# Side-chain recognition between a minibinder and a YbhB/YbcL family protein

The target is a YbhB/YbcL family Raf kinase inhibitor-like protein from Streptomyces.

Target sequence: MTGIDLRSPAFADHGHLPRRHAGNGDNVSPPLSWSGIPREASELALLCESVDAPPGGRPLWLVTGIDPRRTGLEAGTGHPGSHVHRNGYGDNGWGGPIASPGEPHRYVFRLYALPAPVSIPHDVTADAAREVLDDQSVGHGTLVGQC

Starting minibinder sequence: HLSDEELKLASKYAFWEWQPAHYQGVKMKRKGKYDEALKYLKEQIKFFKEMRKEVRKQRPSEVVEKFDKMLTLLIEALEELYEDVKEARAEAAS

The predicted pose of the binder on its target:
């Protein structure tokens, strides 16, 4: 299960997330681009989570119901799908990471191709969302940022 | 006393709790809710200082040292934000 190439024009894979996209910066959702969406996809889902989040943590970003014909998102796209879920700050949509005052932390963006709509609660843990999306997807791609 | 595994998990929860605390402080500052932000940040700083006190009661180890250093940096970041909010309030009042 492979095939989705997920990138950002704002940072390289494993590179630093620009301050514009940090929660204590401008908190603007990062731009993304992708290719290789399977033709079976009826929607896409986007999940951003902390690599080191404890159990029960909420995502930084979870959007479901993204048009499978899309090939990316511009910076600051606030509502890219039919469902924009609650983030770890209690807001809806992108809640950017707070730049660590010490060692940087890693954040993984995951783009999933789904053959059918999924039912994920508005207020869900990152672990629970990832498990559903991993189970239901026909393809996915990842991109890692640091902050 | 906690094991190294329990302390490492606790440090993940500490950073996880610190992020929304800092985020909310910044958000309140930007909305001009200065008095609310100052009260909130003071409570959060107290919370993390109490956590650091509990960490310092643990058996000395490299895990405890790293956790203490992380908490110190997190507390200092909240204190800096607190001072930033005070400055913003003073500027808005002038």
């Amino acid at each position: 299960m492979t095939g989705i190439d997920l990138r950002s024009p704002a940072f390289a894979d494993h590179g630093h997330l620009p301050r514009r996209h940090a929660g204590n910066g401008d908190n603007v959702s990062p731009p993304l681009s992708w290719s290789g969406i399977p033709r079976e996809a009826s929607e896409l889902a986007l999940l951003c989570e902390s690599v080191d989040a404890p159990p029960g943590g909420r995502p930084l970003w979870l959007v479901t119901g993204i048009d499978p014909r899309r090939t990316g998102l511009e910076a600051g796209t606030g509502h890219p799908g039919s469902h924009v879920h609650r983030n770890g700050y209690g807001d809806n949509g992108w809640g950017g990471p707070i730049a660590s005052p010490g060692e940087p932390h890693r954040y993984v963006f995951r783009l999933y191709a789904l053959p059918a709509p999924v039912s994920i609660p508005h207020d869900v843990t990152a672990d629970a969302a990832r498990e559903v999306l991993d189970d239901q997807s026909v393809g996915h791609g990842t991109l890692v940022g640091q902050c | 006393h906690l094991s190294d595994e329990e302390l490492k998990l606790a440090s993940k929860y500490a950073f996880w709790e610190w992020q929304p605390a800092h985020y909310q402080g910044v958000k309140m500052k930007r909305k001009g809710k200065y008095d609310e932000a100052l009260k909130y940040l003071k409570e959060q700083i107290k919370f993390f200082k109490e956590m650091r006190k509990e960490v310092r009661k643990q058996r000395p180890s490299e895990v405890v040292e790293k956790f203490d250093k992380m908490l110190t940096l997190l507390i200092e970041a909240l204190e800096e934000l607190y001072e930033d909010v005070k400055e913003a309030r003073a500027e808005a009042a002038s």

None of these binders has been made or assayed; their structures and binding effects are all computed predictions.

## 1. K27Q/R30Y/L73A

K27Q/R30Y/L73A is predicted to impair binding severely relative to the starting design, which serves as the template. In the template, K27 forms a salt bridge with target D91, R30 hydrogen-bonds to the backbone of target G25, and L73 rests against target P101. The variant cannot be placed reliably on the target. Losing positive charge and losing nonpolar bulk are both plausible causes, and their effects cannot be separated here.

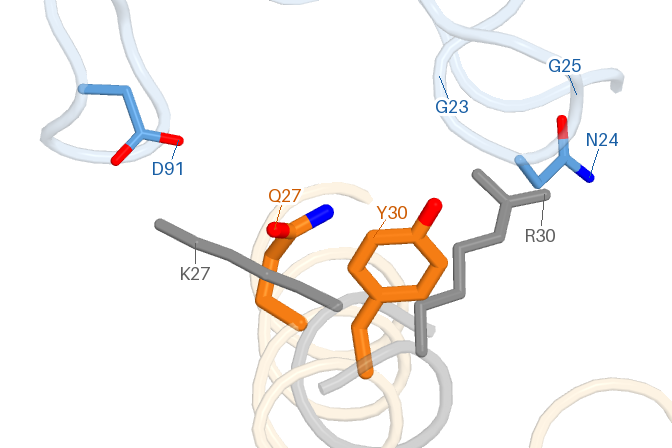
Binder substitutions R30Y and K27Q are shown with old side chains in gray, new ones in orange, and target G23, N24, G25 and D91 in blue. In every panel, a dashed line is a polar contact in that particular model; the text follows the consensus of the predictions, so the two can differ.

## 2. L9I/K27I/R30H

L9I/K27I/R30H is a much poorer predicted binder, with no well-defined bound arrangement. Binder L9 only grazes target P54 and P55, so suspicion falls mainly on the other substitutions. Isoleucine cannot form a salt bridge with target D91, and histidine may be too short to reach the target G25 backbone as arginine does.

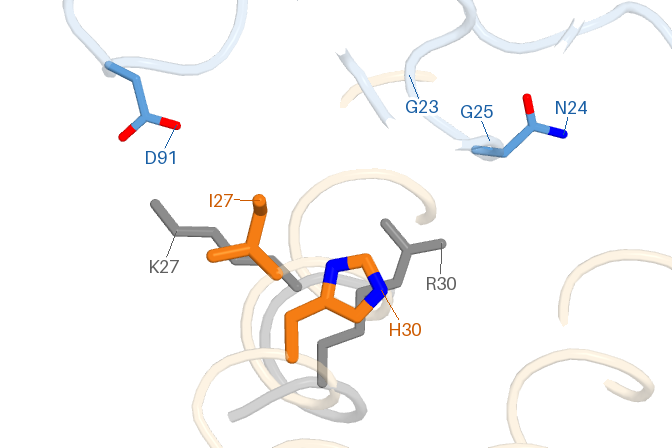
Binder R30H and K27I appear with target G23, N24, G25 and D91.

## 3. H22N

H22N is predicted to improve binding. Both histidine and asparagine at this position in the binder's first helix lie against target I98, so the contacts offer no clear explanation. The smaller amide may simply fit more easily than the ring. This variant becomes the template.

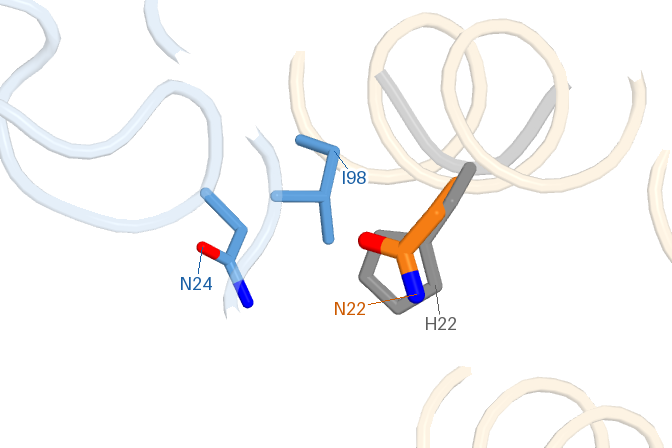
Binder H22N is shown beside target N24 and I98.

## 4. Y13M/Y23N/K27P

With Y13M/Y23N/K27P, the modelled interaction gets far weaker, and no dependable complex emerges. In the template, Y13 touches target P54, while Y23 lies against target G23, Y89 and I98 and hydrogen-bonds to target N27 and D91. Asparagine is unlikely to span that site. Proline at binder position 27 removes the charge that pairs with target D91 and, lacking a backbone NH, may also distort the helix.

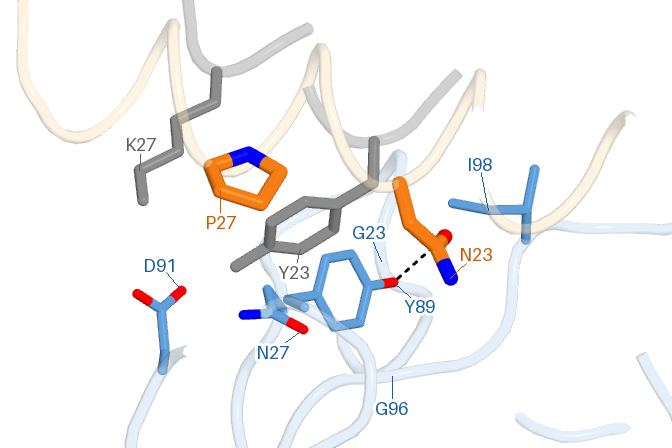
Binder Y23N and K27P are drawn with target G23, N27, Y89, D91, G96 and I98.

## 5. Y23N

Y23N alone is computed to be strongly unfavorable, and is enough to leave the binder's placement uncertain. Tyrosine offers a broad ring to target G23, Y89 and I98 while reaching the polar groups of target N27 and D91. Asparagine can also form hydrogen bonds, but it apparently lacks the length and surface that this site requires.

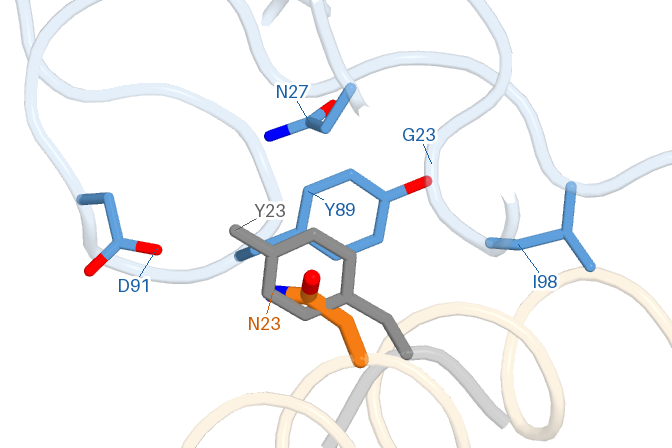
Binder Y23N is shown among target G23, N27, Y89, D91 and I98.

## 6. K12L

K12L is predicted to diminish binding. The binder's lysine lies along target P54, whereas leucine only brushes target D52. Although lysine is charged, its flexible hydrocarbon stem can cover a proline ring. The shorter, branched leucine seems unable to do so from this position, despite being more hydrophobic.

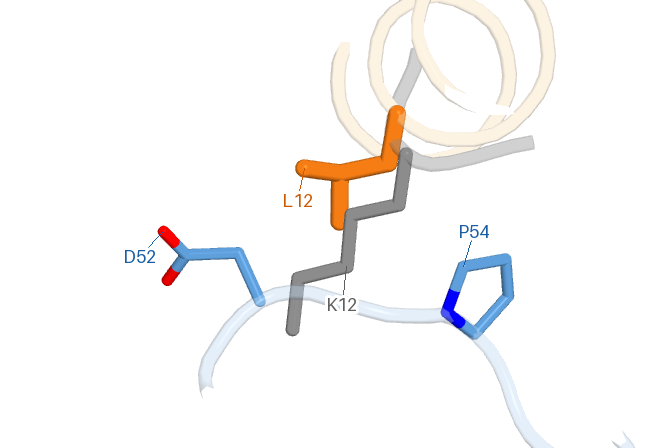
Binder K12L appears with target D52 and P54.

## 7. Q19H/Y23R/L73D

Q19H/Y23R/L73D is a far poorer predicted binder and has no trustworthy docking geometry. Template Q19 lies against target I98 and hydrogen-bonds to its backbone and to target Y107, an arrangement that histidine may not reproduce. The variant also gives up the binder's Y23 ring and puts a carboxylate where leucine meets the nonpolar target P101. Any of these changes could contribute.

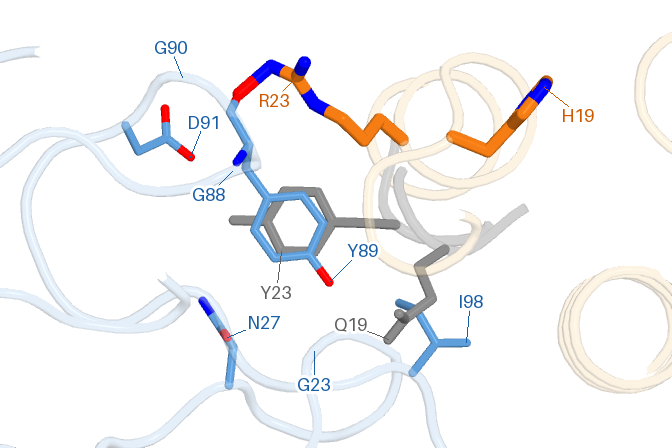
Binder Y23R and Q19H are shown with target residues including G23, N27, Y89, D91 and I98.

## 8. K12R/Y13I/W18Y

K12R/Y13I/W18Y is predicted to boost binding. At binder position 12, contact with target P54 gives way to hydrogen bonds with the backbone of target D52 and A53; arginine's guanidinium group is well suited to exposed loop carbonyls. Binder I13 preserves the contact with target P54, and binder Y18 still meets target I98 but loses tryptophan's contact with P101. The new hydrogen bonds are a plausible source of the gain, although no substitution is isolated. All three enter the template.

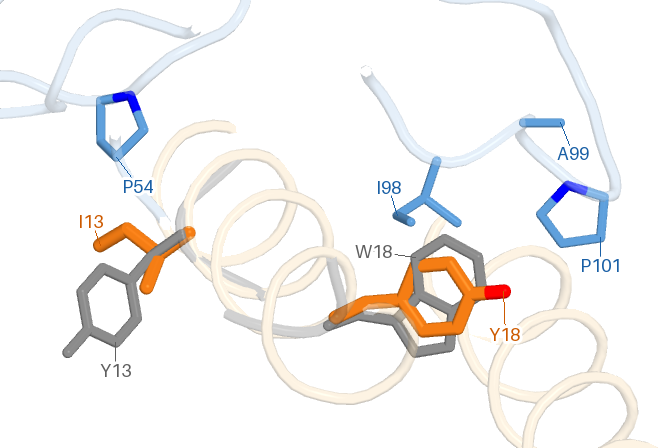
Binder W18Y and Y13I are drawn with target P54, I98, A99 and P101.

## 9. D68V/L71A/L81A

D68V/L71A/L81A is computed to be unfavorable. These positions in the binder's third helix make no lasting contact with the target before or after substitution, so the interface does not account for the result. Shortening two leucines may loosen the helical bundle that supports the binding face.

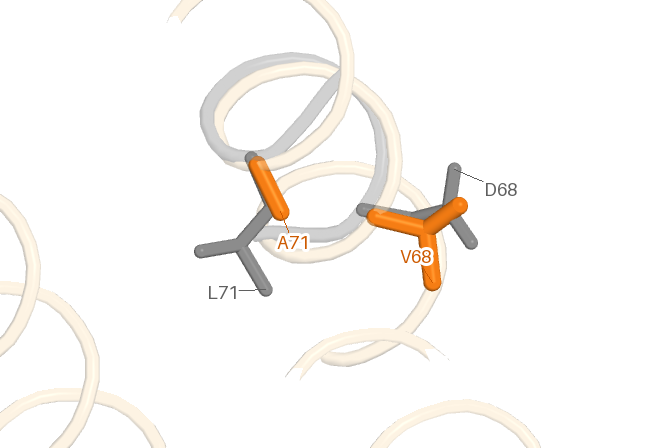
Binder D68V and L71A are shown, with no target residue near enough to draw.

## 10. F15Y/N22S/A77Q

The modelled interaction gets weaker with F15Y/N22S/A77Q. Each binder position keeps its partners: 15 meets target S100 and H105, 22 meets target I98, and 77 meets target P101. Elsewhere, binder Y23 gains contact with target G95, but binder I13 and W16 lose target P54 and G57, respectively. The binder may shift away from that loop, though which substitution would cause this is unclear.

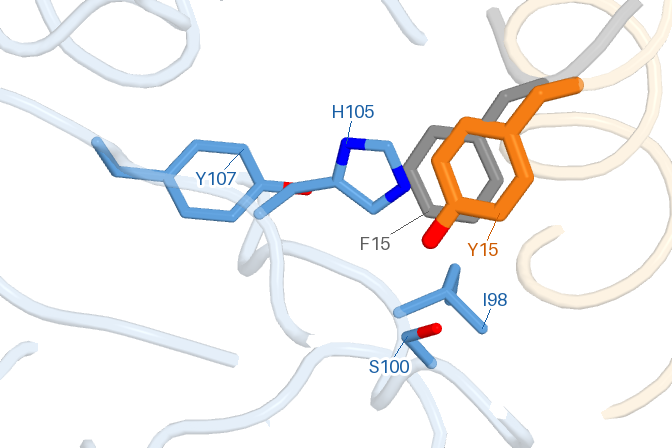
Binder F15Y appears with target I98, S100, H105 and Y107.

## 11. N22D/R30H/A77D

N22D/R30H/A77D is predicted to diminish binding sharply. Binder D22 remains against target I98, while D77 only skims target P101, which alanine contacts more fully. Binder H30 loses arginine's hydrogen bond to the target G25 backbone. That loss may be compounded by the cost of placing carboxylates, which favor water, beside nonpolar side chains.

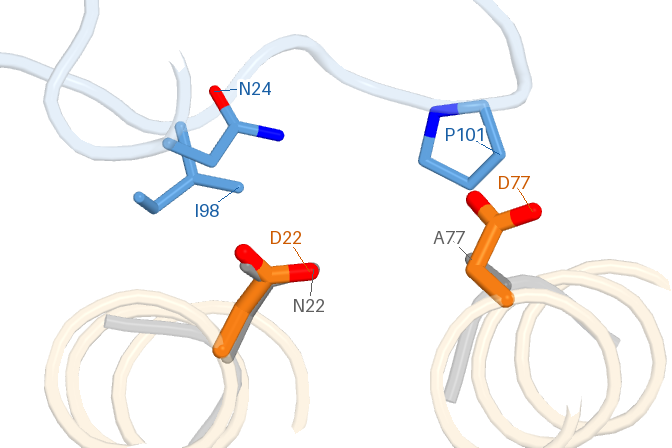
Binder N22D and A77D are shown with target N24, I98 and P101.

## 12. Q19F/Y23R/R30Q

Q19F/Y23R/R30Q is computed to be highly unfavorable, and its position on the target is unresolved. Phenylalanine cannot keep binder Q19's hydrogen bond to target Y107, and glutamine may fall short of target G25. Arginine is probably a poor match for the site of binder Y23; every replacement of that tyrosine so far accompanies a large predicted loss.

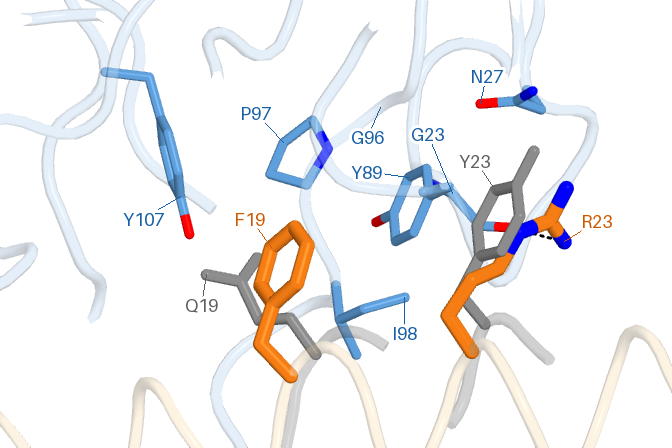
Binder Y23R and Q19F are drawn with target residues including G23, N27, Y89, I98 and Y107.

## 13. I13V/Y18E/A77L

I13V/Y18E/A77L is predicted to impair binding greatly. Template I13, Y18 and A77 touch target P54, I98 and P101, respectively, but the variant gives no credible complex for comparison. Replacing an aromatic ring with a charge beside target I98 is one likely liability. Valine may also offer too little bulk, or leucine too much.

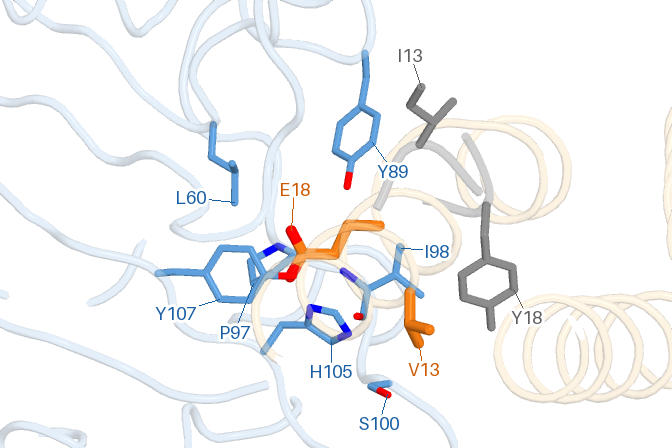
Binder Y18E and I13V, laid onto the earlier design's pose, are shown with target L60, Y89, P97, I98, S100, H105 and Y107.

## 14. D35E

D35E leaves predicted binding essentially unchanged. Neither residue at this position in the binder's second helix engages the target persistently, and the charge is conserved, so a neutral result is reasonable. The template keeps D35.

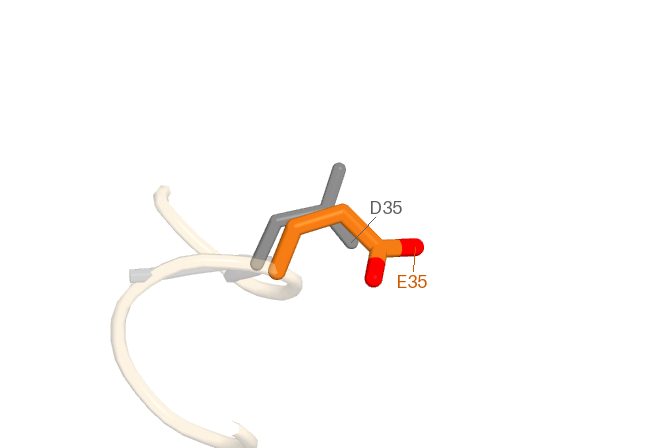
Binder D35E is shown, with no target residue close enough to include.

## 15. Q19D/P20E/A77L

Q19D/P20E/A77L is a much poorer predicted binder, without a convincing bound orientation. Template Q19 contacts target I98 and Y107, and template P20 sits against target Y89. Adjacent carboxylates would probably be costly to bury on this largely nonpolar surface. A77L again accompanies a large loss, but its own effect remains unknown.

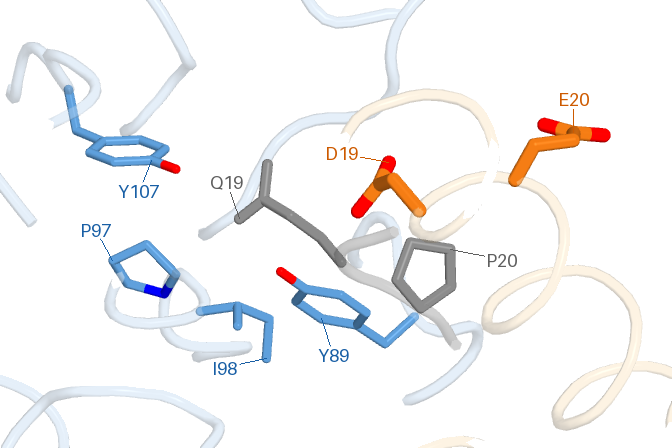
Binder Q19D and P20E appear with target Y89, P97, I98 and Y107.

## 16. P20V/L71A/L74Y

With P20V/L71A/L74Y, the modelled interaction gets stronger. Binder V20 keeps the contact with target Y89, Y74 keeps that with target P101, and position 71 stays outside the interface. Elsewhere, binder R12 settles against target A53 and P54, binder F15 exchanges target S100 for D52, and binder W16 loses target A53 and G57.

Valine restores a backbone NH and may regularize the first helix, while tyrosine offers an aromatic face to a proline ring. Neither explanation is tested alone, and L71A also occurs in the unfavorable variant 9. The three substitutions are carried into the template together.

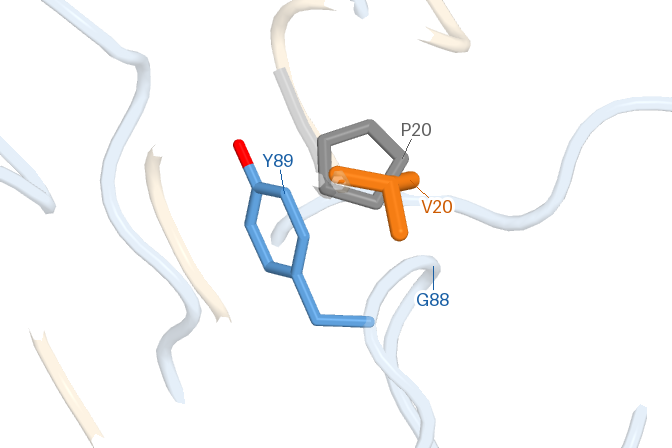
Binder P20V is shown beside target G88 and Y89.

## 17. V26A

V26A is computed to be about neutral. Alanine touches target N24 as valine does, suggesting that the extra methyl groups add little. Binder R30 gains a hydrogen bond to the target G23 backbone, while binder R12 fits less closely against target A53. The template retains V26.

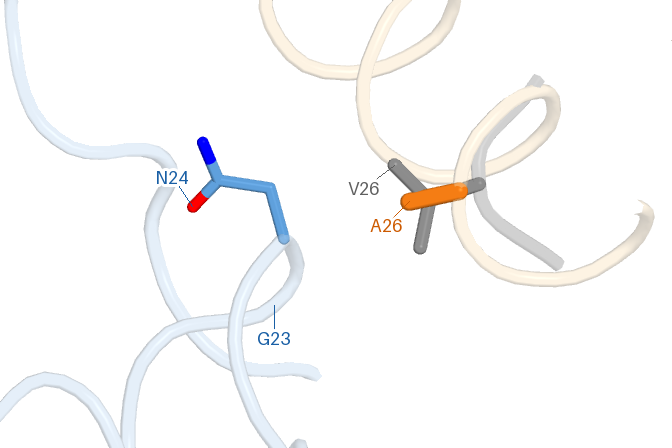
Binder V26A is drawn with target G23 and N24.

## 18. I13Y/Q19M/Q24T

I13Y/Q19M/Q24T is about as good a predicted binder as the template. Binder Y13 keeps target P54 and adds contact with P55, including a hydrogen bond to its backbone. Binder M19 trades glutamine's hydrogen bond to target Y107 for nonpolar contact across target Y89, I98 and Y107, and T24 loses the hydrogen bond to the target Y89 backbone.

Nearby, binder L9 gains target P55, binder R12 loses its hydrogen bond to target D52, and binder F15 and W16 lose target A53 and Y89, respectively. Gains and losses appear to cancel, and the template is unchanged.

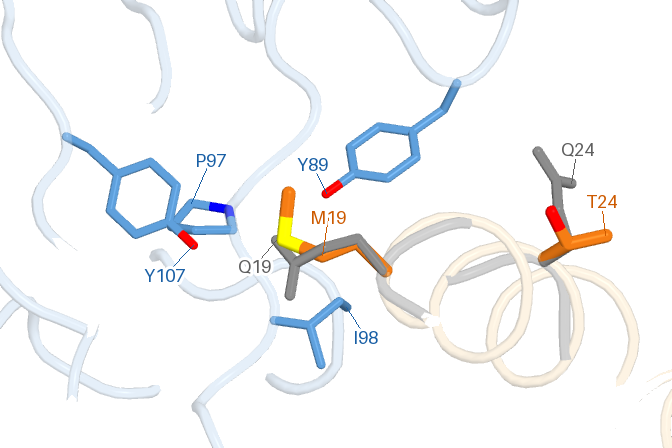
Binder Q19M and Q24T appear with target Y89, P97, I98 and Y107.

## The resulting design

The best design overall is variant 16, which differs from the start by K12R/Y13I/W18Y/P20V/H22N/L71A/L74Y. It is a far better predicted binder than the starting design, and its interface is modelled with confidence.

Final sequence: HLSDEELKLASRIAFWEYQVANYQGVKMKRKGKYDEALKYLKEQIKFFKEMRKEVRKQRPSEVVEKFDKMATLYIEALEELYEDVKEARAEAAS

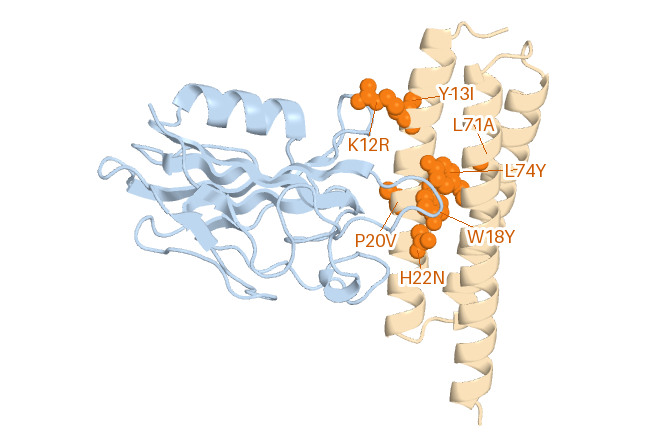
The whole final complex is shown with the target in pale blue, the binder in pale orange, and side chains that differ from the start as orange spheres.

## What the target asks of a binder

The predictions favor a first helix that lies across the target's loops and combines nonpolar contact with well-placed hydrogen bonds. The clearest requirement is tyrosine at binder position 23, which meets target G23, Y89, G95 and I98 and hydrogen-bonds to N27 and D91. Long, basic side chains appear to suit binder positions 27 and 30, reaching target D91 and the G25 backbone, although they are changed only in combinations. At binder position 12, the favored design uses arginine to engage the backbone of target D52 and A53.

Uncharged side chains carry the rest. Binder I13, F15 and W16 cover the region around target P54, V20 meets target Y89, and L73 and Y74 from the third helix meet target P101. Binder Y18, Q19 and N22 gather around target I98, with asparagine preferred to histidine at 22. There is some latitude: binder position 26 accepts alanine, position 35 accepts glutamate, and methionine is tolerated at 19 alongside Y13 and T24.

The predictions argue against replacing binder Y23 or placing leucine at position 12. On the less direct evidence of combined substitutions, they also favor keeping the basic residues at 27 and 30, avoiding extensive trimming of the third helix's leucines, and keeping acidic side chains away from target Y89, I98 and P101.